Designing a Minibinder Against Bacterial Shikimate Kinase

A protein surface that mixes charged and nonpolar groups poses a chemical problem. A binder gains by covering the nonpolar ones, but it must replace the water it strips from polar groups nearby. Here the surface belongs to a bacterial shikimate kinase, and the binder is a 71-residue miniprotein. Every structure and binding effect described below is a computational prediction, not a measurement.

Target sequence: MERSIALTGFMTAGKSSIGPQLAMRLGLAFTDLDEMLVQDEAASIGELFERYGEAGFRERESGLLRAVLDGPVCVLSTGGGIIHSEDNRRRLARASTVVWLDLRFETVRVRLREAGGGTRPLIRQLGPEGLRDLHYRRRPLYASCADLRIDADRAAPGRLARHIAAHLQRDASL

Starting binder: LPIDRIRKFETDDGIRGFLDQDEDGNLRIYVLDGDKQEKFIIPAEEAKKLDEEEVEKLMEKILEVAKRRRQ

Computed backbone of the complex, before any changes:
């Protein structure tokens, strides 16, 4: 692979489950941007929002995105809000092959319930209707920088990773 | 398991468009101008009447309208 593979998608899309398996199949390192933020700051995502506010968090997120994309080729899992800025969207599109892991909102709702719900600051602030609205507002943003969309509702992470890897290996333009 | 290639359109000053199709066959067209976005929906019955070239021309017209309204 000549370019990094970036996984995008709303929360619960499976970026951190699919990402490592995709990286293994492509022979690339795996990088999780949220985990890097947590490690770099020695603080949870929620703590970073509390310390710096949303704007401060997004600035740090964008800085780390730039550093990863300027670095060695990898499979990169991004946070659900990575597409908040036009600069991030343009960098993803130029510097990587972007795979959008698409979900119906109903699947998001079910997965959040199964995971114990409500732990992310955004979930606590928005409530169910706000979260639905955010999901739909973000779809065009994910689409704007994506090269590929896959319906992540339809299969387990391992099967999704296998299909994505096979597709990327067949299509040299990606 | 379908994987879709995303069709992208962009004006010379950075207004971007993309399209997809929903479960019912409706064609959805999105226009992004920085953080502003608009959505246009072509019902499935009308979308079926359009070939690929016609959709591309429609997208180009929509983006040019958006560009002119920015000014």
């Amino acid at each position: 692979m000549e370019r990094s593979i970036a996984l995008t998608g709303f929360m619960t899309a499976g970026k951190s489950s699919i990402g490592p398996q995709l990286a293994m199949r492509l022979g690339l390192a795996f990088t999780d941007l949220d985990e890097m933020l947590v490690q770099d700051e020695a603080a949870s995502i929620g703590e970073l929002f509390e310390r710096y506010g949303e704007a401060g968090f997004r600035e740090r997120e964008s800085g780390l995105l730039r550093a990863v994309l300027d670095g060695p080729v990898c499979v990169l899992s991004t946070g659900g809000g990575i597409i908040h800025s036009e600069d991030n969207r343009r960098r993803l599109a130029r510097a990587s092959t972007v795979v959008w892991l698409d979900l119906r909102f109903e699947t998001v709702r079910v997965r959040l319930r199964e995971a114990g719900g409500g732990t992310r600051p955004l979930i606590r602030q928005l409530g169910p209707e706000g979260l639905r609205d955010l999901h739909y507002r973000r779809r065009p943003l994910y689409a704007s920088c994506a090269d590929l969309r896959i319906d992540a509702d339809r299969a387990a992470p391992g099967r999704l990773a296998r299909h994505i890897a096979a597709h990327l290996q067949r299509d040299a333009s990606l | 398991l379908p994987i879709d290639r995303i069709r992208k359109f962009e004006t010379d000053d950075g207004i971007r468009g993309f399209l997809d199709q929903d479960e019912d066959g409706n064609l959805r067209i999105y226009v992004l101008d920085g953080d502003k976005q608009e959505k246009f929906i072509i019902p499935a019955e009308e979308a079926k009447k359009l070939d690929e070239e016609e959709v591309e021309k429609l997208m180009e017209k929509i983006l040019e309208v958006a560009k002119r309204r920015r000014q």

Each variant is built from the current lead and compared with it. The first lead is the starting design, which has no reliably predicted position on the kinase.

1. Binder isoleucine 6 to leucine is paired with glutamate 23 to leucine. Both are loop residues with no contacts that can yet be assigned. The predicted effect is negative, and both mutations are dropped. The variant also lacks a dependable placement, so contacts cannot explain the decline.

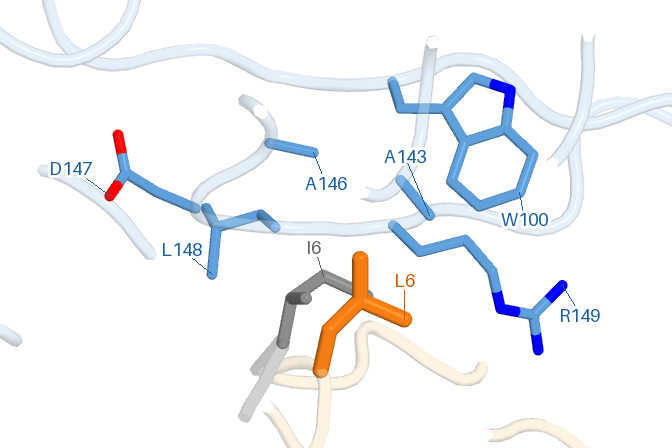
Isoleucine 6 to leucine near target Ala146, Asp147 and Leu148, with the old side chain gray, the new one orange and target residues blue. Throughout, dashed lines are the polar contacts of just the one model drawn; the discussion ignores those that don't recur across predictions.

2. Phenylalanine 18 to leucine replaces a ring in the binder's second strand, whose partners are still unknown. The score is essentially unchanged, and the lead keeps Phe18. The smaller hydrophobic side chain leaves the complex undefined.

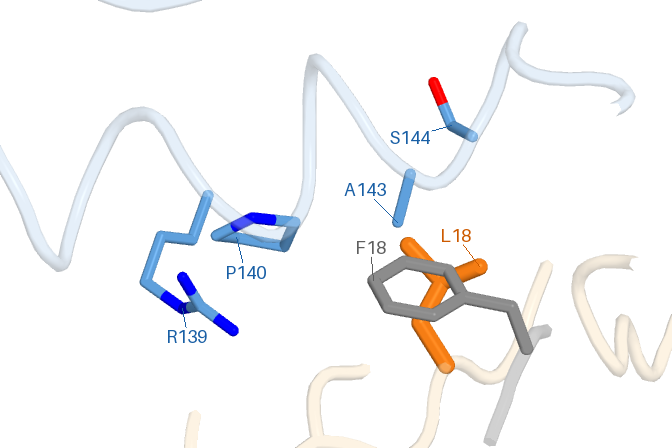
Phenylalanine 18 to leucine, with target Arg139, Pro140, Ala143 and Ser144.

3. Glycine 34 to tyrosine and aspartate 35 to glycine alter adjacent binder loop residues, again without established contacts. This variant is inferior by the score and is set aside. No trustworthy interface emerges to show why.

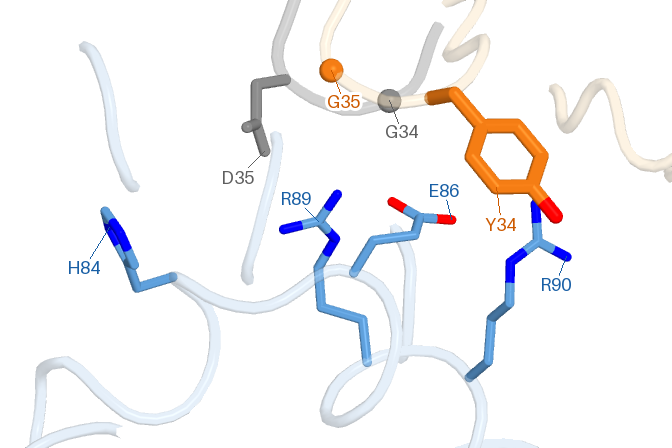
Glycine 34 to tyrosine and aspartate 35 to glycine, with target Glu86, Arg89 and Arg90.

4. Isoleucine 3 to valine and isoleucine 6 to valine each trim a carbon from the binder's opening loop, so far without known partners. The predicted effect is positive, and this becomes the current lead. A defined interface now appears. Val3 rests against target Leu148, Ile150, His163 and His167. Val6 touches target Ala143, Ala146 and Leu148, and forms a backbone hydrogen bond with Asp147. The shorter side chains may let the loop lie closer to the target strand, though neither mutation can be credited alone.

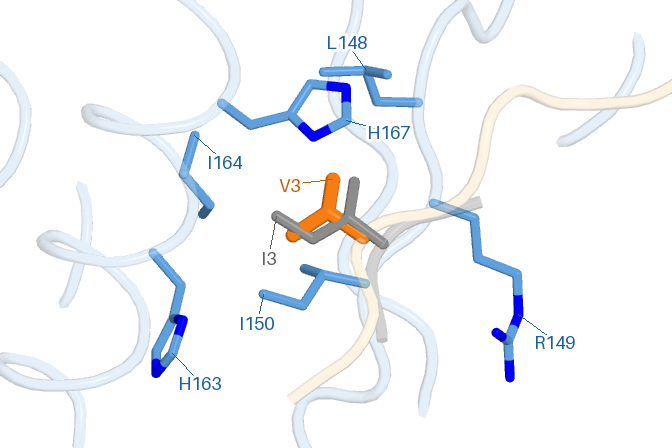
Isoleucine 3 to valine, with target Leu148, Ile150, His163 and His167.

5. Leucine 50 to phenylalanine enlarges a binder loop residue that has no consistent contact with the kinase. The predicted effect is negative, so Leu50 stays. The binding arrangement becomes uncertain, perhaps because the ring disturbs the binder's own packing.

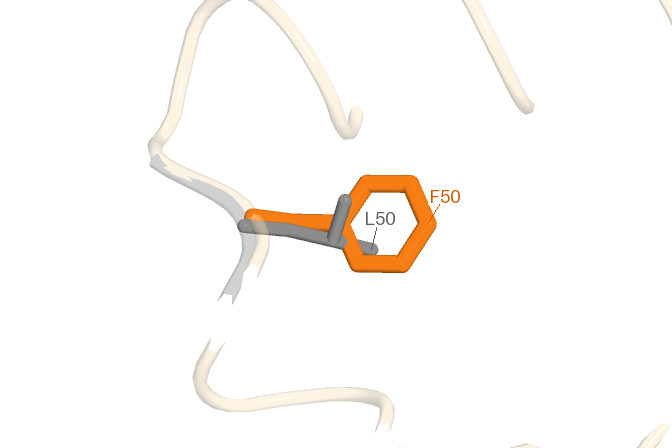
Leucine 50 to phenylalanine, with the variant laid onto the earlier design's pose and no target residue near enough to draw.

6. Lysine 8 to glutamate reverses a charge in the binder's first strand, where the lysine hydrogen bonds to the backbone of target Ser144 and Ala146. By the score the variant is far inferior, and it is discarded. It has no reliable placement. Lysine can donate hydrogen bonds to backbone carbonyls and glutamate cannot, which probably contributes, as may repulsion from target Asp147.

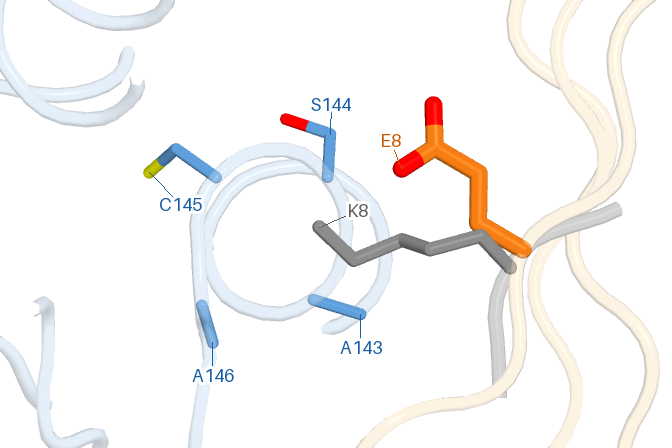
Lysine 8 to glutamate, with target Ser144, Cys145 and Ala146.

7. Glycine 34 to serine adds a side chain to a binder loop residue whose backbone hydrogen bonds to target Arg89. The predicted effect is negative, and glycine is retained. Ser34 keeps that bond and adds one to target Glu86. Elsewhere, however, binder Val6 loses target Ala143, and binder Lys8 loses its bond to target Ser144. The local gain may come at the price of a shifted fit.

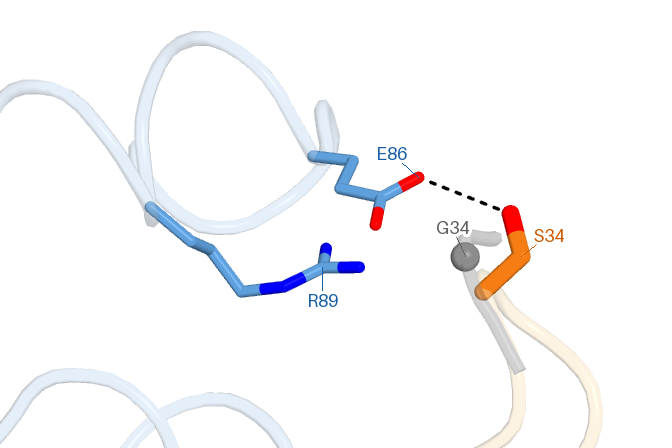
Glycine 34 to serine, with target Glu86 and Arg89.

8. Arginine 16 to asparagine accompanies glycine 34 to alanine. Binder Arg16, in the second strand, hydrogen bonds to the backbone of target Ser144, while Gly34 bonds to target Arg89. The pair is inferior by the score and is not kept. The complex is no longer well defined. Every variant replacing Gly34 has fallen behind, suggesting that this loop suits glycine's flexibility, but asparagine may share the blame.

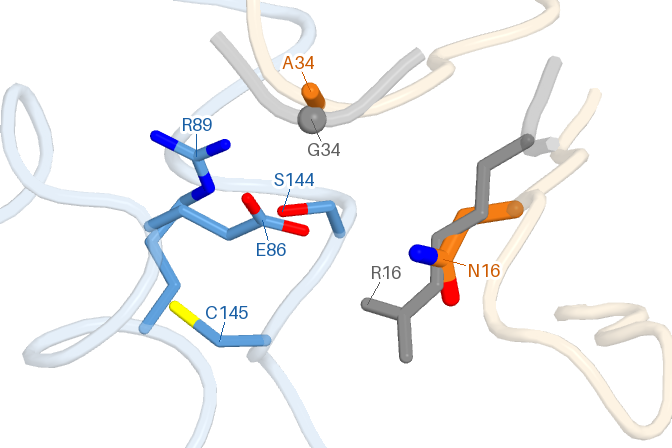
Arginine 16 to asparagine and glycine 34 to alanine, with target Glu86, Arg89 and Ser144.

9. Leucine 1 to glutamate comes with phenylalanine 18 to tyrosine. Binder Leu1 lies against target Arg154, Ala155, Arg159, Leu160 and His163, while Phe18 covers Trp100, Arg139, Pro140 and Ala143. The predicted effect is negative, leaving the lead unchanged. No dependable interface remains. Both mutations put polar groups into packed positions, and either could carry a cost for shedding water.

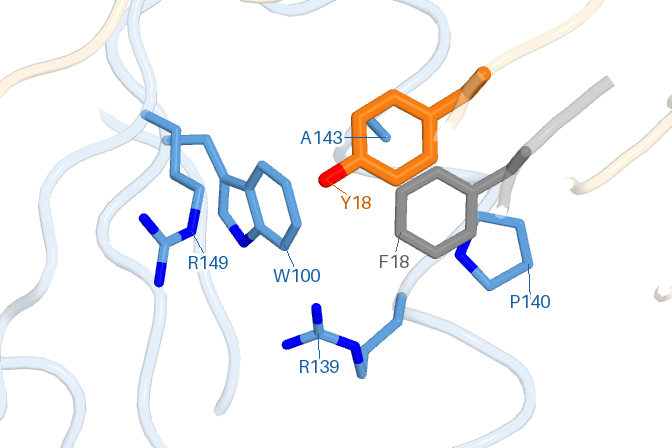
Phenylalanine 18 to tyrosine, with target Trp100, Arg139, Pro140 and Ala143.

10. Aspartate 20 to tyrosine changes a residue in the binder's second strand that touches target Arg139 and forms a salt bridge with it. The variant is superior by the score and takes the lead. Tyr20 hydrogen bonds to Arg139 and packs against target Trp100 and Arg149. Binder Phe18 trades target Trp100 for Ser144, and binder Glu23 gains a salt bridge with Arg149 while approaching the like charge of Asp151. Tyrosine likely succeeds by covering more surface while keeping a polar link to Arg139.

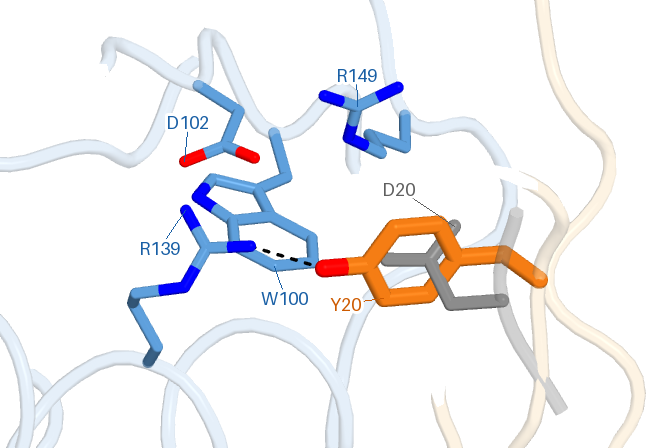
Aspartate 20 to tyrosine, with the old binder laid onto the new pose beside target Trp100, Arg139 and Arg149.

11. Proline 2 to lysine alters a binder loop residue that only grazes target Arg149, Ile150, Asp151 and Arg154. The predicted effect is positive, and Lys2 is carried forward. The lysine itself makes only faint contact. Binder Leu1 now reaches target Ile150, while the bridge from binder Glu23 to Arg149 disappears. Removing proline's backbone constraint may help Leu1 settle, but the contacts give no firm explanation.

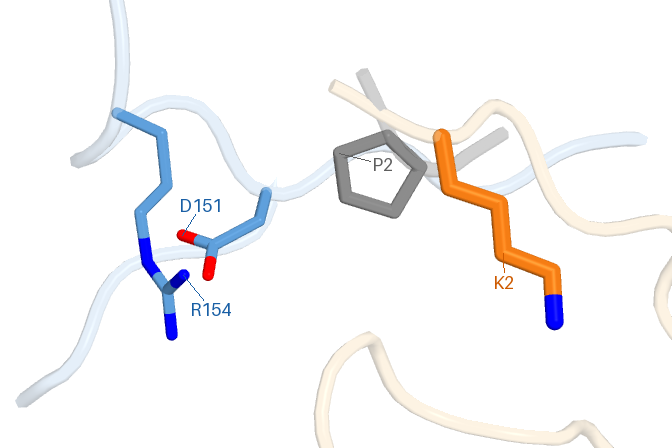
Proline 2 to lysine, with target Asp151 and Arg154.

12. Tyrosine 20 to leucine replaces the binder residue that packs against target Trp100 and Arg149 and hydrogen bonds to Arg139. The predicted effect is strongly negative, so tyrosine stays. Leu20 keeps both packing partners but cannot make the hydrogen bond. Binder Arg28 also ends up near the like charge of Arg139, and binder Lys39 loses its packing with target Tyr136. Hydrophobic bulk alone appears insufficient here.

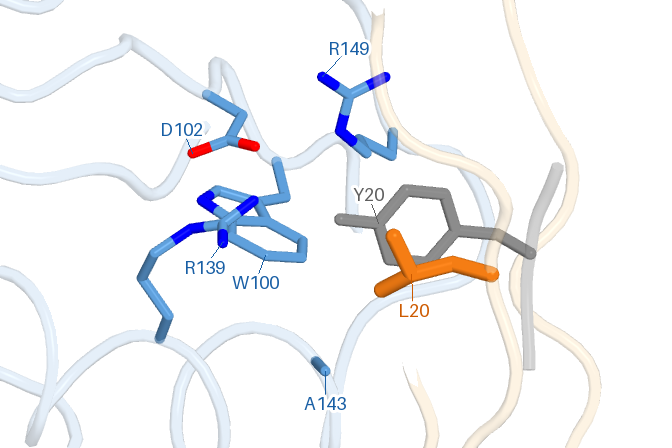
Tyrosine 20 to leucine, with target Trp100, Arg139 and Arg149.

13. Arginine 5 to methionine is combined with glutamate 23 to tyrosine, both in binder loops. Arg5 forms a salt bridge with target Asp171, hydrogen bonds to Ser173 and touches Leu174. Glu23 sits against the similarly charged target Asp151. This variant is far inferior by the score and is abandoned. Met5 contacts target Leu148 instead, and Tyr23 packs against Asp151 and Arg154. Losing the arginine's hold on the target's tail plausibly outweighs any relief of repulsion, although the mutations are not tested separately.

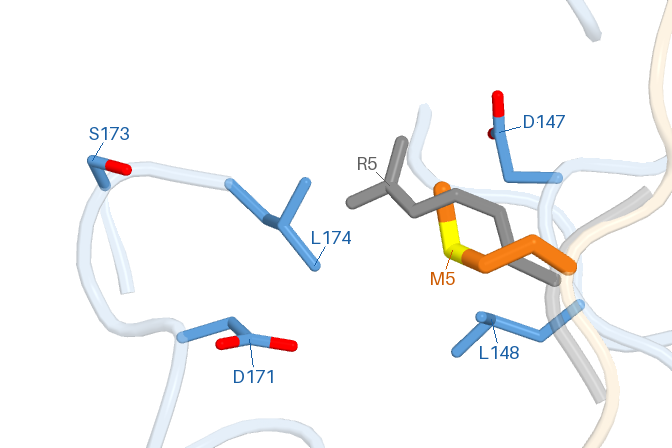
Arginine 5 to methionine, with target Leu148, Asp171, Ser173 and Leu174.

14. Arginine 16 to glutamine and phenylalanine 18 to alanine both alter the binder's second strand. Arg16 bonds to the backbone of target Ser144 but lies near the positive Arg89 and Arg90. Phe18 touches target Ala143 and Ser144. The predicted effect is positive, and both mutations enter the lead. Gln16 makes little contact, Ala18 retains Ala143, and binder Lys8 now packs along target Ser144, Cys145 and Ala146. Less repulsion, more room for Lys8, or both could account for the gain.

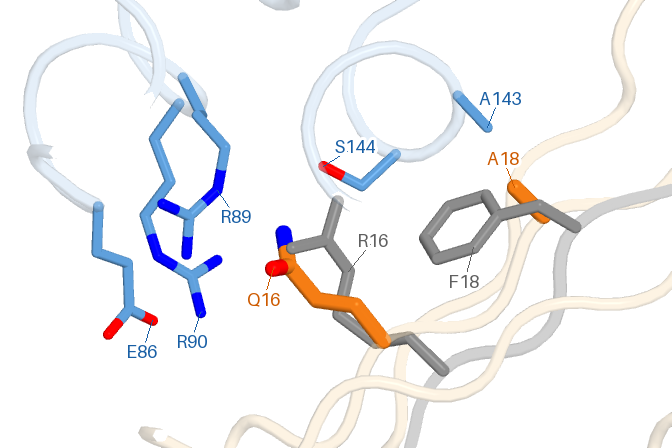
Arginine 16 to glutamine and phenylalanine 18 to alanine, with target Arg89, Arg90, Ala143 and Ser144.

15. Aspartate 4 to asparagine neutralizes a binder loop residue that forms a salt bridge and a backbone hydrogen bond with target Arg149. The predicted effect is about neutral, and the lead keeps Asp4. Asn4 preserves the backbone bond, and also hydrogen bonds to and packs against the arginine. The charge itself seems dispensable.

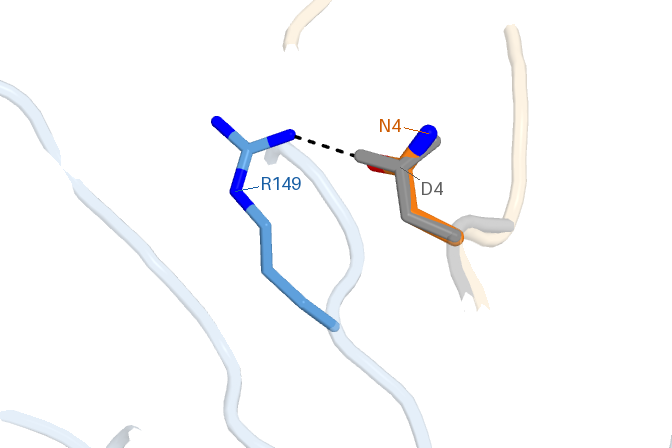
Aspartate 4 to asparagine, with target Arg149.

16. Tyrosine 20 to glutamine is paired with glutamine 37 to leucine. Binder Tyr20 contacts target Trp100, Arg139 and Arg149. Gln37, in the binder's fourth strand, hydrogen bonds to the backbone of target Arg137 and touches Pro140. By the score the result is far inferior, and neither mutation is kept. The binder loses its defined position. Glutamine lacks tyrosine's ring and leucine lacks glutamine's amide, so either loss could be responsible.

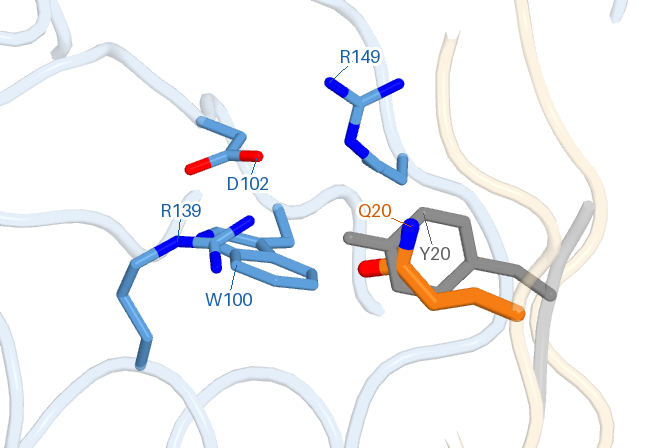
Tyrosine 20 to glutamine, with target Trp100, Arg139 and Arg149.

The best design overall is variant 14, which carries Lys2, Val3, Val6, Gln16, Ala18 and Tyr20. It is far superior to the start by the score, and its interface is predicted with confidence.

Final binder: LKVDRVRKFETDDGIQGALYQDEDGNLRIYVLDGDKQEKFIIPAEEAKKLDEEEVEKLMEKILEVAKRRRQ

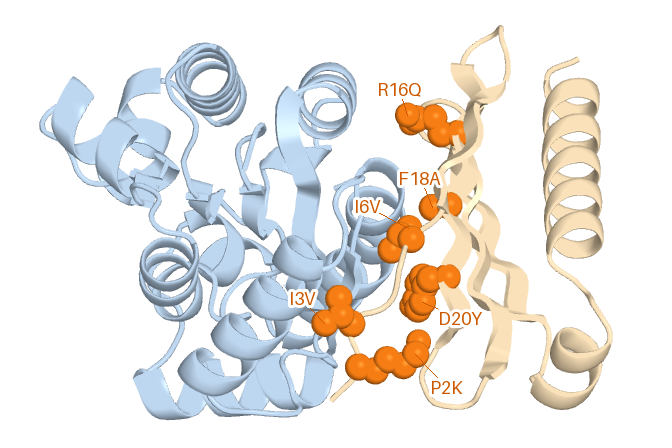
The final complex, with the target pale blue, the binder pale orange and side chains that differ from the start as orange spheres.

For this target, the predictions favor an opening binder segment that runs along Asp147 to Arg149 and makes backbone hydrogen bonds. Compact hydrophobic residues at binder positions 1, 3 and 6 cover target Leu148, Ile150, Leu160 and His163. Position 4 accepts aspartate or asparagine beside target Arg149. Positive side chains suit position 5, facing target Asp171, and position 8, facing Asp147 and the Ala146 backbone.

On the binder's sheet, the predictions favor tyrosine at position 20, with a ring for target Trp100 and Arg149 and a hydrogen bond for Arg139. Neutral Gln16 and small Ala18 are favored as a pair. Binder Tyr30, Leu32, Gln37 and Lys39 surround target Pro140, and binder Glu10 bridges to Arg90, though none is tested alone. The changes to avoid, on these predictions, are an acid at position 8, a plain aliphatic residue at 20, a side chain at 34 and a ring at 50. Removing the charge at 5 or adding one at 1 also looks risky, on evidence from paired mutations only.